# Mutating a nanobody against a plasmid stabilization protein

The target was a plasmid stabilization protein from Sphingobacteriaceae. Its binding site spanned helices and strands, mixing hydrophobic side chains with lysines and glutamines.

Target sequence: MDYGLYFLDEVKSDIREAKDLYKTQKPGLEKRFAQEIKKSILKLQNHPKSYEIRYKNIRSVFTEVFPYAIHFFIDDKLKQVVIIAILHQSRNQNINQDR

Starting nanobody (VHH): QVQLQESGGGLVQAGGSLRLSCTASGRLSDNKEMGWFRQAPGKDREFVAAIDRFEVFIDNAGSVKGRFTISRDNAKNTVYLQMNSLKPEDTAVYYCAALRLGAPYTVDNVDYWGQGTQVTVSS

Predicted complex (target, then binder):
Amino acid sequence: MDYGLYFLDEVKSDIREAKDLYKTQKPGLEKRFAQEIKKSILKLQNHPKSYEIRYKNIRSVFTEVFPYAIHFFIDDKLKQVVIIAILHQSRNQNINQDR
Amino acid sequence: QVQLQESGGGLVQAGGSLRLSCTASGRLSDNKEMGWFRQAPGKDREFVAAIDRFEVFIDNAGSVKGRFTISRDNAKNTVYLQMNSLKPEDTAVYYCAALRLGAPYTVDNVDYWGQGTQVTVSS
Repeated sequence: MDYGLYFLDEVKSDIREAKDLYKTQKPGLEKRFAQEIKKSILKLQNHPKSYEIRYKNIRSVFTEVFPYAIHFFIDDKLKQVVIIAILHQSRNQNINQDR
Repeated sequence: QVQLQESGGGLVQAGGSLRLSCTASGRLSDNKEMGWFRQAPGKDREFVAAIDRFEVFIDNAGSVKGRFTISRDNAKNTVYLQMNSLKPEDTAVYYCAALRLGAPYTVDNVDYWGQGTQVTVSS
């Protein structure tokens, strides 16, 4: 079953901030970061219910190469995966309060 | 069935600007990027720029970074390529493309192509 995909606007700044960080570390690393995030999004879109709920209806996927987590919920009425945040693992505790 | 239609190509002096448009007819899935490739005479088709439906992921080829800006208007199902500071080396047929989010930006990974629009930059 194919789920649609939707991003909250805050995810734009999440990605920009992470890319700026990695580009400053090493030019080109931001492109690898973006590709790993895209790959993880496609995986979770295919089988979104296979990921455990962490808090209320929010699920998380931890990326393999970069210390980031993708936070999302499933809107069953719209058949959509809604991405709410993409954050460094050290910042995960605030997701449920802020978004 | 998806069809991509480019417009906005033409002849322009070096240093000038052009804006290309690409409108998709039909339904593209949420996980497609839309963007542009170009093919100069005697060369292979190469990636220029891409943007996803939600404007979360925006990429440009190194050769056009800082000069070309990709954007989109989802209400019109259209992506735009603003080309500034054009050089004779930018002369090419520009193809609108749609490809799966996360796929490498290579010709083999493009799912849908436009017919192409000619951009000619005179010295």

Every structure and binding effect described here was predicted by computation, not measured. Numbering is sequential along each chain, rather than by an antibody scheme.

Initially, the binder's CDR2 residues Phe54, Val56 and Phe57 covered target Leu5, Tyr6, Phe7, Ile15, Ile37 and Ile41. Target Lys38 met side chains from every CDR. Each step mutated the template, meaning the best design so far.

## 1. Positions 54, 101, 102 and 104

The binder received valine in place of Phe54, isoleucine in place of Leu101, alanine in place of Gly102 and valine in place of Pro104. It ranked far lower than the start.

Phe54 had rested against target Leu5, Tyr6 and Phe7, and CDR3's Leu101 against Lys38. The variant could not be placed reliably. Losing the aromatic ring may have mattered, but no mutation was isolated.

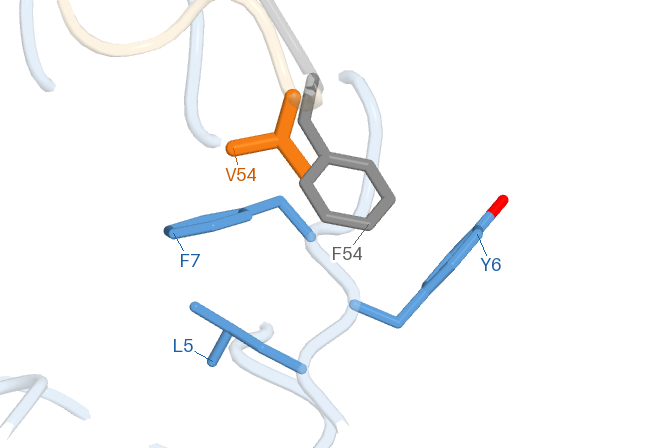
Valine (orange) in place of Phe54 (gray), overlaid on the earlier pose, with target Leu5, Tyr6 and Phe7 (blue). Here and below, any dashes link polar atoms that lie close in one sampled model; a bond that most other predictions lack is treated as absent in the text.

## 2. Position 104

Glutamine in place of Pro104 ranked higher, giving a new template.

Both residues only grazed target Gln35, so their contacts did not explain the gain. Removing proline's backbone constraint may have let CDR3 settle differently.

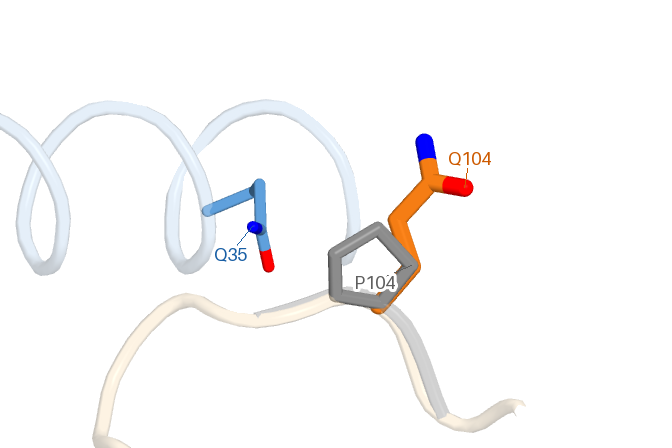
Glutamine in place of Pro104, beside target Gln35.

## 3. Positions 30 and 105

With serine in place of Asp30 and aspartate in place of Tyr105, the design ranked lower than the template.

In CDR1, serine preserved both the packing and the hydrogen bond to the backbone of target Leu5. In CDR3, aspartate lost tyrosine's hydrogen bond to target Lys38 and made no lasting contact, despite its complementary charge. That suggested, without proving, that position 105 caused the drop.

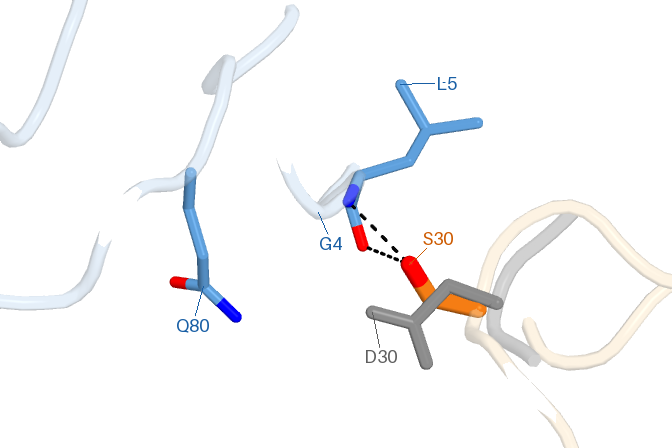
Serine in place of Asp30, with target Gly4, Leu5 and Gln80.

## 4. Positions 30 and 102

Valine in place of Asp30, together with tryptophan in place of Gly102, ranked far lower.

Valine, whose side chain cannot hydrogen-bond, let go of target Leu5. Gly102's backbone had bonded to target Gln35, whereas tryptophan spread over Leu5, Phe7, Lys38, Ile41 and Leu42. Binder Val56 reached target Lys12, but Phe54, Val56 and Phe57 each lost some earlier packing. The bulky ring may have competed with CDR2 for the same surface.

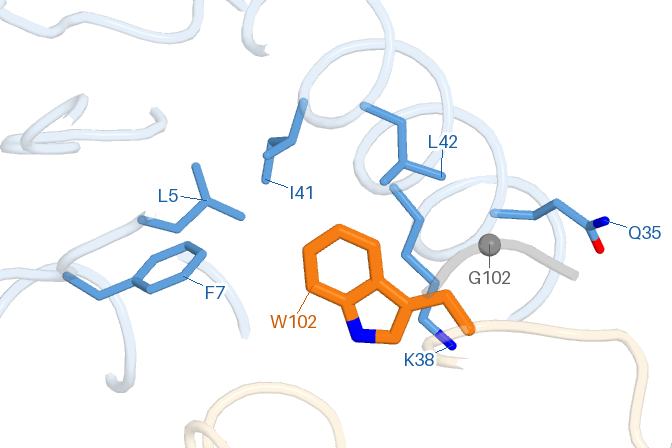
Tryptophan in place of Gly102, among target Leu5, Phe7, Gln35, Lys38, Ile41 and Leu42.

## 5. Positions 58 and 101

This step put tyrosine in place of Ile58 and threonine in place of Leu101. The result ranked far lower.

Ile58 had hydrogen-bonded through its backbone to target Lys19, while Leu101 lay against Lys38. No dependable pose emerged. Smaller, polar threonine may have covered lysine's hydrocarbon stem poorly, though tyrosine could also have been responsible.

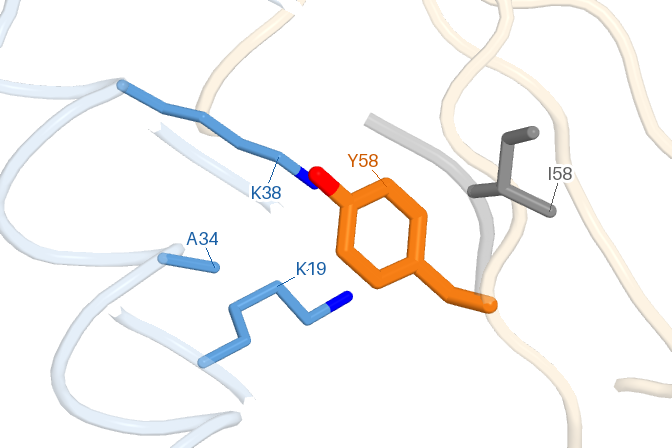
Tyrosine in place of Ile58, overlaid on the earlier pose, with target Lys19, Ala34 and Lys38.

## 6. Positions 57 and 58

A variant carrying valine in place of Phe57 and asparagine in place of Ile58 ranked far lower.

Phe57 had bridged target Phe7, Ile15, Ile37, Lys38 and Ile41, next to Ile58's backbone bond to Lys19. Both mutations removed hydrophobic surface from CDR2, perhaps explaining why the binder's placement became uncertain.

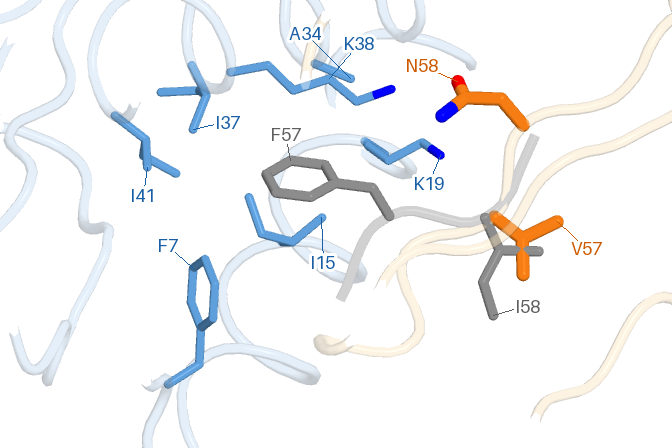
Valine in place of Phe57 and asparagine in place of Ile58, overlaid on the earlier pose, near target Phe7, Lys19 and Ile37.

## 7. Position 59

Tryptophan in place of Asp59 ranked far lower.

This CDR2 aspartate had formed a salt bridge with target Lys38, and the variant yielded no convincing complex. Lost charge, added bulk or both could have been the cause.

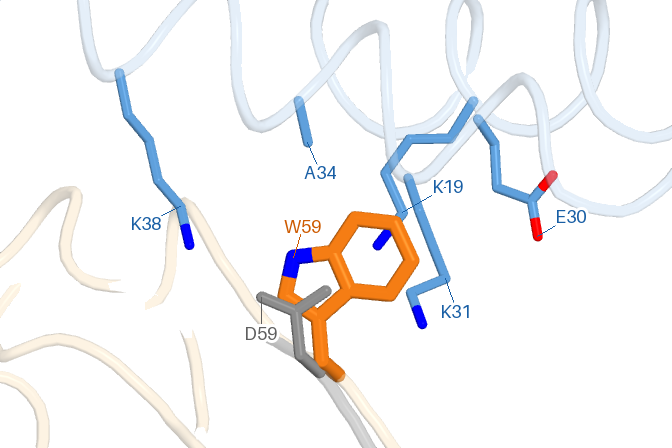
Tryptophan in place of Asp59, near target Lys19, Lys31 and Lys38.

## 8. Positions 32, 56, 99 and 100

The mutations were leucine in place of Lys32, isoleucine in place of Val56, isoleucine in place of Leu99 and aspartate in place of Arg100. Together they ranked higher, and all entered the template.

Ile56 kept valine's contacts with target Phe7, Val11 and Ile15 and added Lys12. The other new residues made no persistent contact, and Arg100 had only brushed target Leu42. Binder Asp59 gained a salt bridge to target Lys31, while Asp30 stopped packing against Leu5, and Phe57 against Phe7 and Ile15. Fuller packing at 56 or less positive charge near a lysine-rich site might have helped.

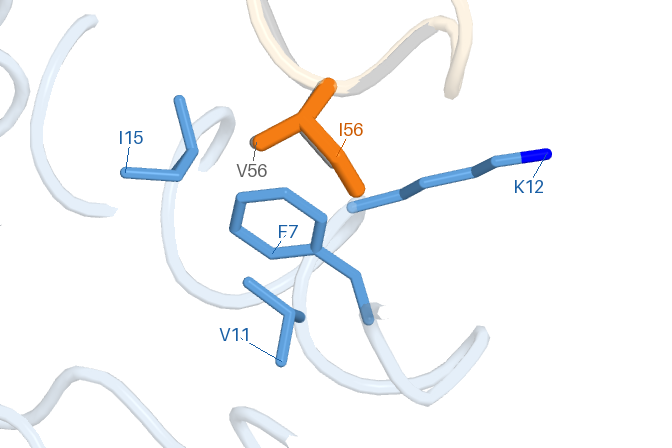
Isoleucine in place of Val56, with target Phe7, Val11, Lys12 and Ile15.

## 9. Positions 54, 55, 56 and 104

Next came threonine in place of Phe54, serine in place of Glu55, leucine in place of Ile56 and glycine in place of Gln104. This combination ranked far lower.

Glu55 and Gln104 had scarcely met the target, whereas Phe54 and Ile56 had covered the patch around its Phe7. The latter changes were thus likelier causes, although there was no trustworthy pose to inspect.

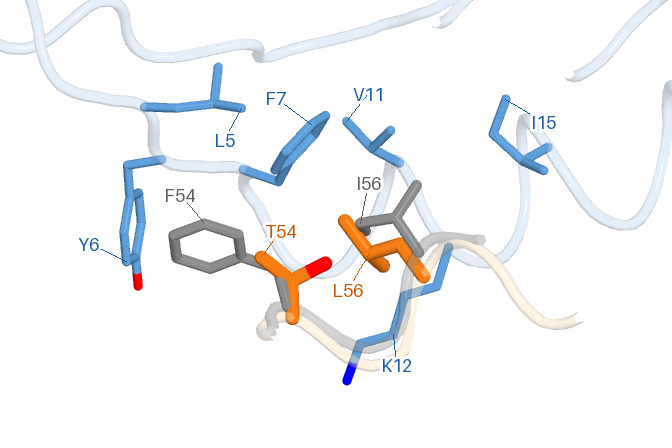
Leucine in place of Ile56 and threonine in place of Phe54, overlaid on the earlier pose, near target Leu5, Phe7 and Ile15.

## 10. Position 58

With aspartate in place of Ile58, the binder ranked lower.

The backbone hydrogen bond to target Lys19 survived, but no salt bridge appeared, and binder Phe54 lost contact with target Tyr6. Isoleucine may have helped hold CDR2 in shape.

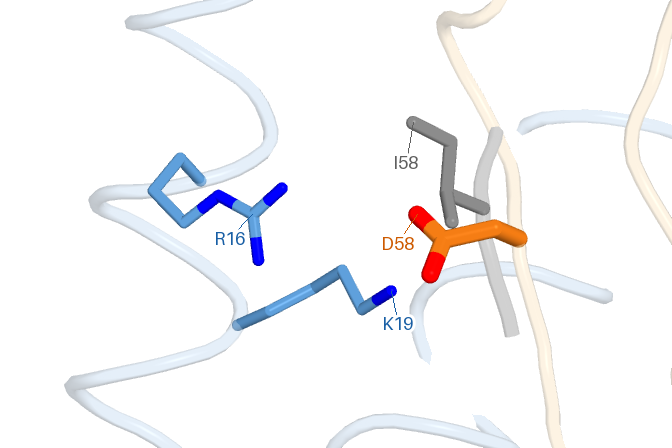
Aspartate in place of Ile58, with target Arg16 and Lys19.

## 11. Positions 57 and 104

Tyrosine in place of Phe57, paired with serine in place of Gln104, ranked far lower.

Phe57 had nestled against target Ile37, Lys38 and Ile41, while Gln104 only skimmed Gln35. The new arrangement was unresolved. Burying a hydroxyl among hydrophobic groups may have been costly, but serine's share remained unknown.

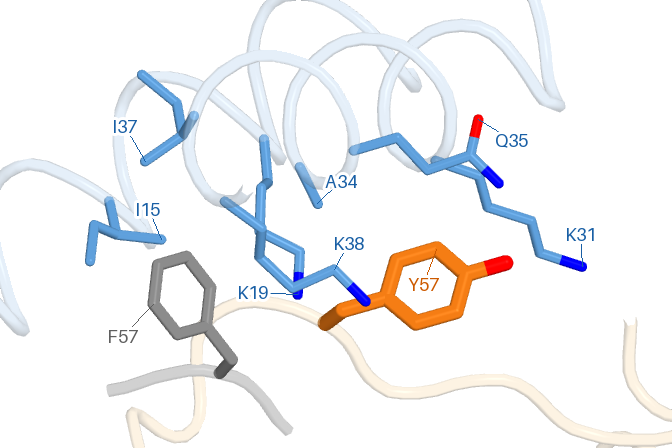
Tyrosine in place of Phe57, near target Ile15, Ala34, Ile37 and Lys38.

## 12. Positions 33 and 57

The design with arginine in place of Glu33 and glutamate in place of Phe57 ranked far lower.

CDR1's Glu33 had formed a salt bridge with target Lys38, which arginine would be expected to repel. Glutamate put a charge where Phe57 had met target isoleucines. Either could explain the lack of a credible pose.

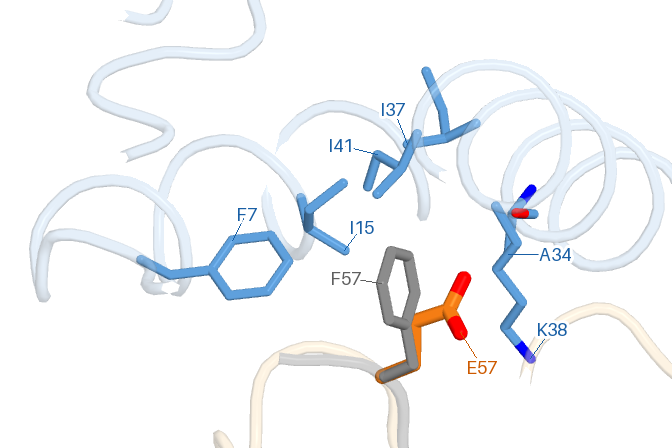
Glutamate in place of Phe57, overlaid on the earlier pose, near target Ile37, Lys38 and Ile41.

## 13. Position 34

Threonine in place of Met34 ranked about level with the template and was not kept.

Neither side chain at this CDR1 position steadily engaged the target, consistent with the neutral result.

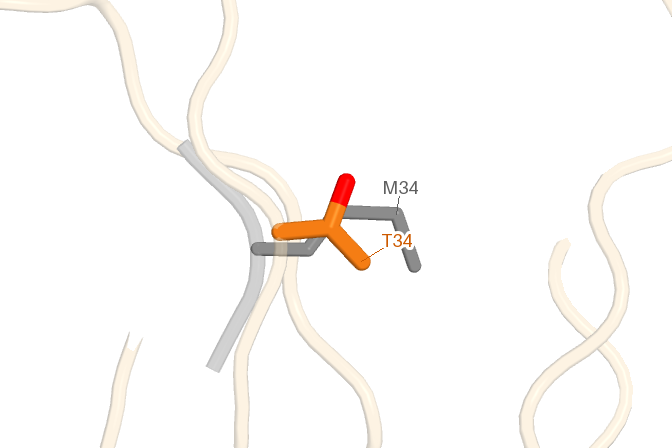
Threonine in place of Met34, with no target residue near enough to draw.

## 14. Positions 57 and 105

Given leucine in place of Phe57 and glutamine in place of Tyr105, the binder ranked far lower.

Both aromatics had met target Lys38, Phe57 by packing and Tyr105 by a hydrogen bond. The variant had no well-defined placement. Leucine kept hydrophobicity and glutamine could still hydrogen-bond, so shape or reach may have been missing.

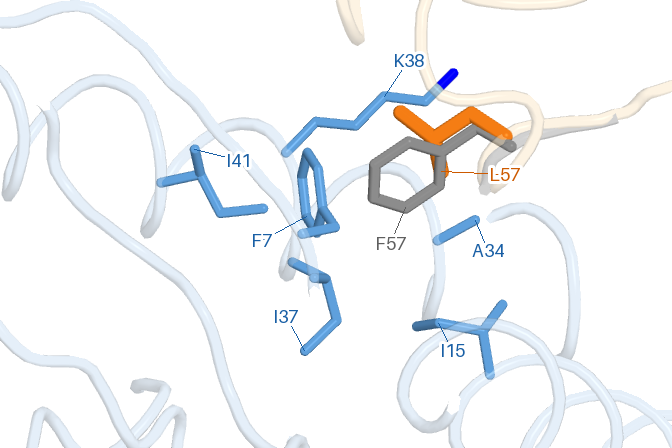
Leucine in place of Phe57, overlaid on the earlier pose, near target Ile37, Lys38 and Ile41.

## 15. Positions 57, 59, 102 and 103

This step introduced serine in place of Phe57, glutamine in place of Asp59, arginine in place of Gly102 and tryptophan in place of Ala103. It ranked far lower.

The template had used Phe57's packing, Asp59's salt bridge to target Lys31 and Gly102's backbone bond to Gln35; Ala103 was peripheral. With so much altered and no reliable complex, the causes could not be separated.

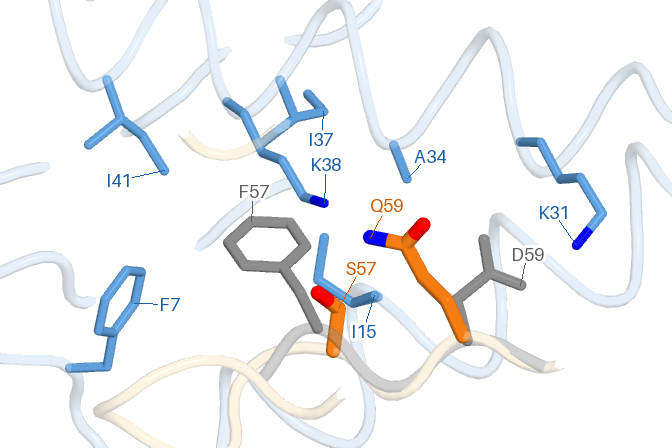
Serine in place of Phe57 and glutamine in place of Asp59, overlaid on the earlier pose, near target Lys31, Ile37 and Lys38.

## 16. Positions 28 and 34

Isoleucine in place of Leu28, with threonine in place of Met34, ranked higher. Both were carried forward.

Neither position held a steady target contact before or after, but binder Asp30 regained its packing and hydrogen bond with target Leu5. This suggested an indirect adjustment of CDR1. Since Thr34 alone had been neutral, Ile28 probably contributed, by itself or together with it.

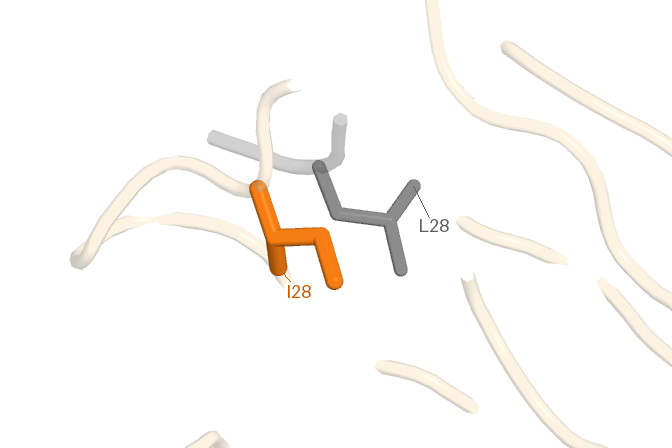
Isoleucine in place of Leu28, with no target residue close enough to show.

## 17. Position 54

With isoleucine in place of Phe54, the design ranked far lower.

The pose shifted: residue 54 left target Leu5 and Tyr6 and lay against Phe7 and Lys12. Binder Ile56 moved from target Phe7 to Ala34 and Ile37, and Glu55 gained a backbone bond to Lys19. Binder Asp30 and Glu33 lost their bonds to Leu5 and Lys38. The flat ring had apparently kept the interface in register.

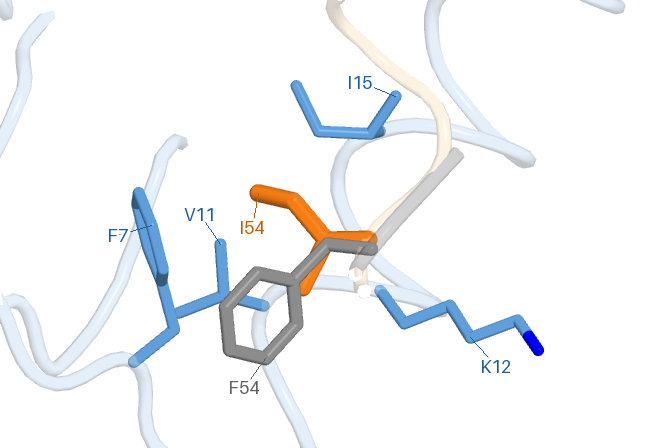
Isoleucine in place of Phe54, with the old binder overlaid on the new pose, near target Phe7, Val11, Lys12 and Ile15.

## 18. Position 56

Tryptophan in place of Ile56 ranked far lower.

Isoleucine had fitted among target Phe7, Val11, Lys12 and Ile15, but the variant could not be positioned with confidence. A space that accepted valine and isoleucine was probably too tight for tryptophan.

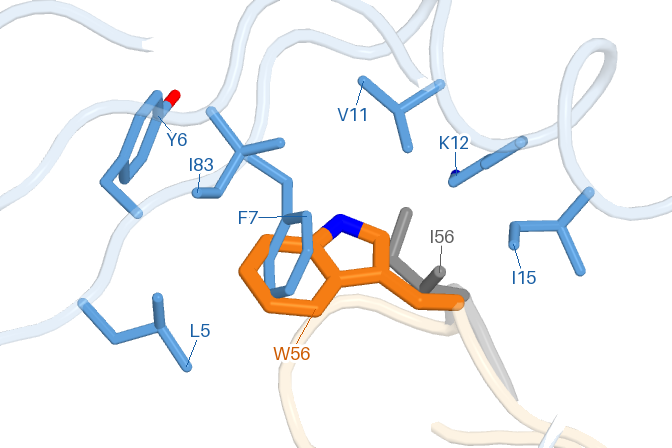
Tryptophan in place of Ile56, overlaid on the earlier pose, near target Phe7, Val11, Lys12 and Ile15.

## The final design and what the target wants

The best design came from step 16 and ranked far higher than the start, with a confidently predicted interface. It carried Gln104 from step 2; Leu32, Ile56, Ile99 and Asp100 from step 8; and Ile28 and Thr34 from step 16.

Final sequence: QVQLQESGGGLVQAGGSLRLSCTASGRISDNLETGWFRQAPGKDREFVAAIDRFEIFIDNAGSVKGRFTISRDNAKNTVYLQMNSLKPEDTAVYYCAAIDLGAQYTVDNVDYWGQGTQVTVSS

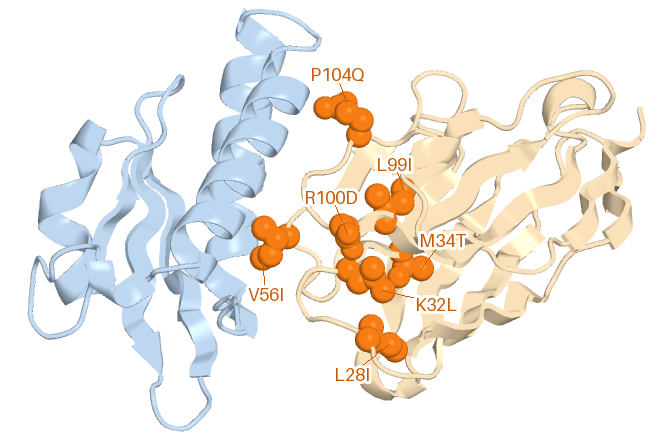
The final complex, with the target pale blue, the binder pale orange and side chains differing from the start as orange spheres.

The predictions favored a hydrophobic CDR2: phenylalanine at 54 against target Leu5, Tyr6 and Phe7; a compact branched residue at 56 against Phe7, Val11 and Ile15; and isoleucine at 58. Phenylalanine also appeared preferred at 57, against target Ile37, Lys38 and Ile41, although it was never mutated alone.

Around this core, the favored design paired binder Glu33, Glu55 and Asp59 with target Lys38, Lys12 and Lys31, respectively. Binder Asp30, Gly102 and Tyr105 supplied hydrogen bonds to target Leu5, Gln35 and Lys38.

The predictions argued against replacing the CDR2 phenylalanines, putting tryptophan at 56 or 59, or adding an acid at 58 merely because a target lysine lay nearby.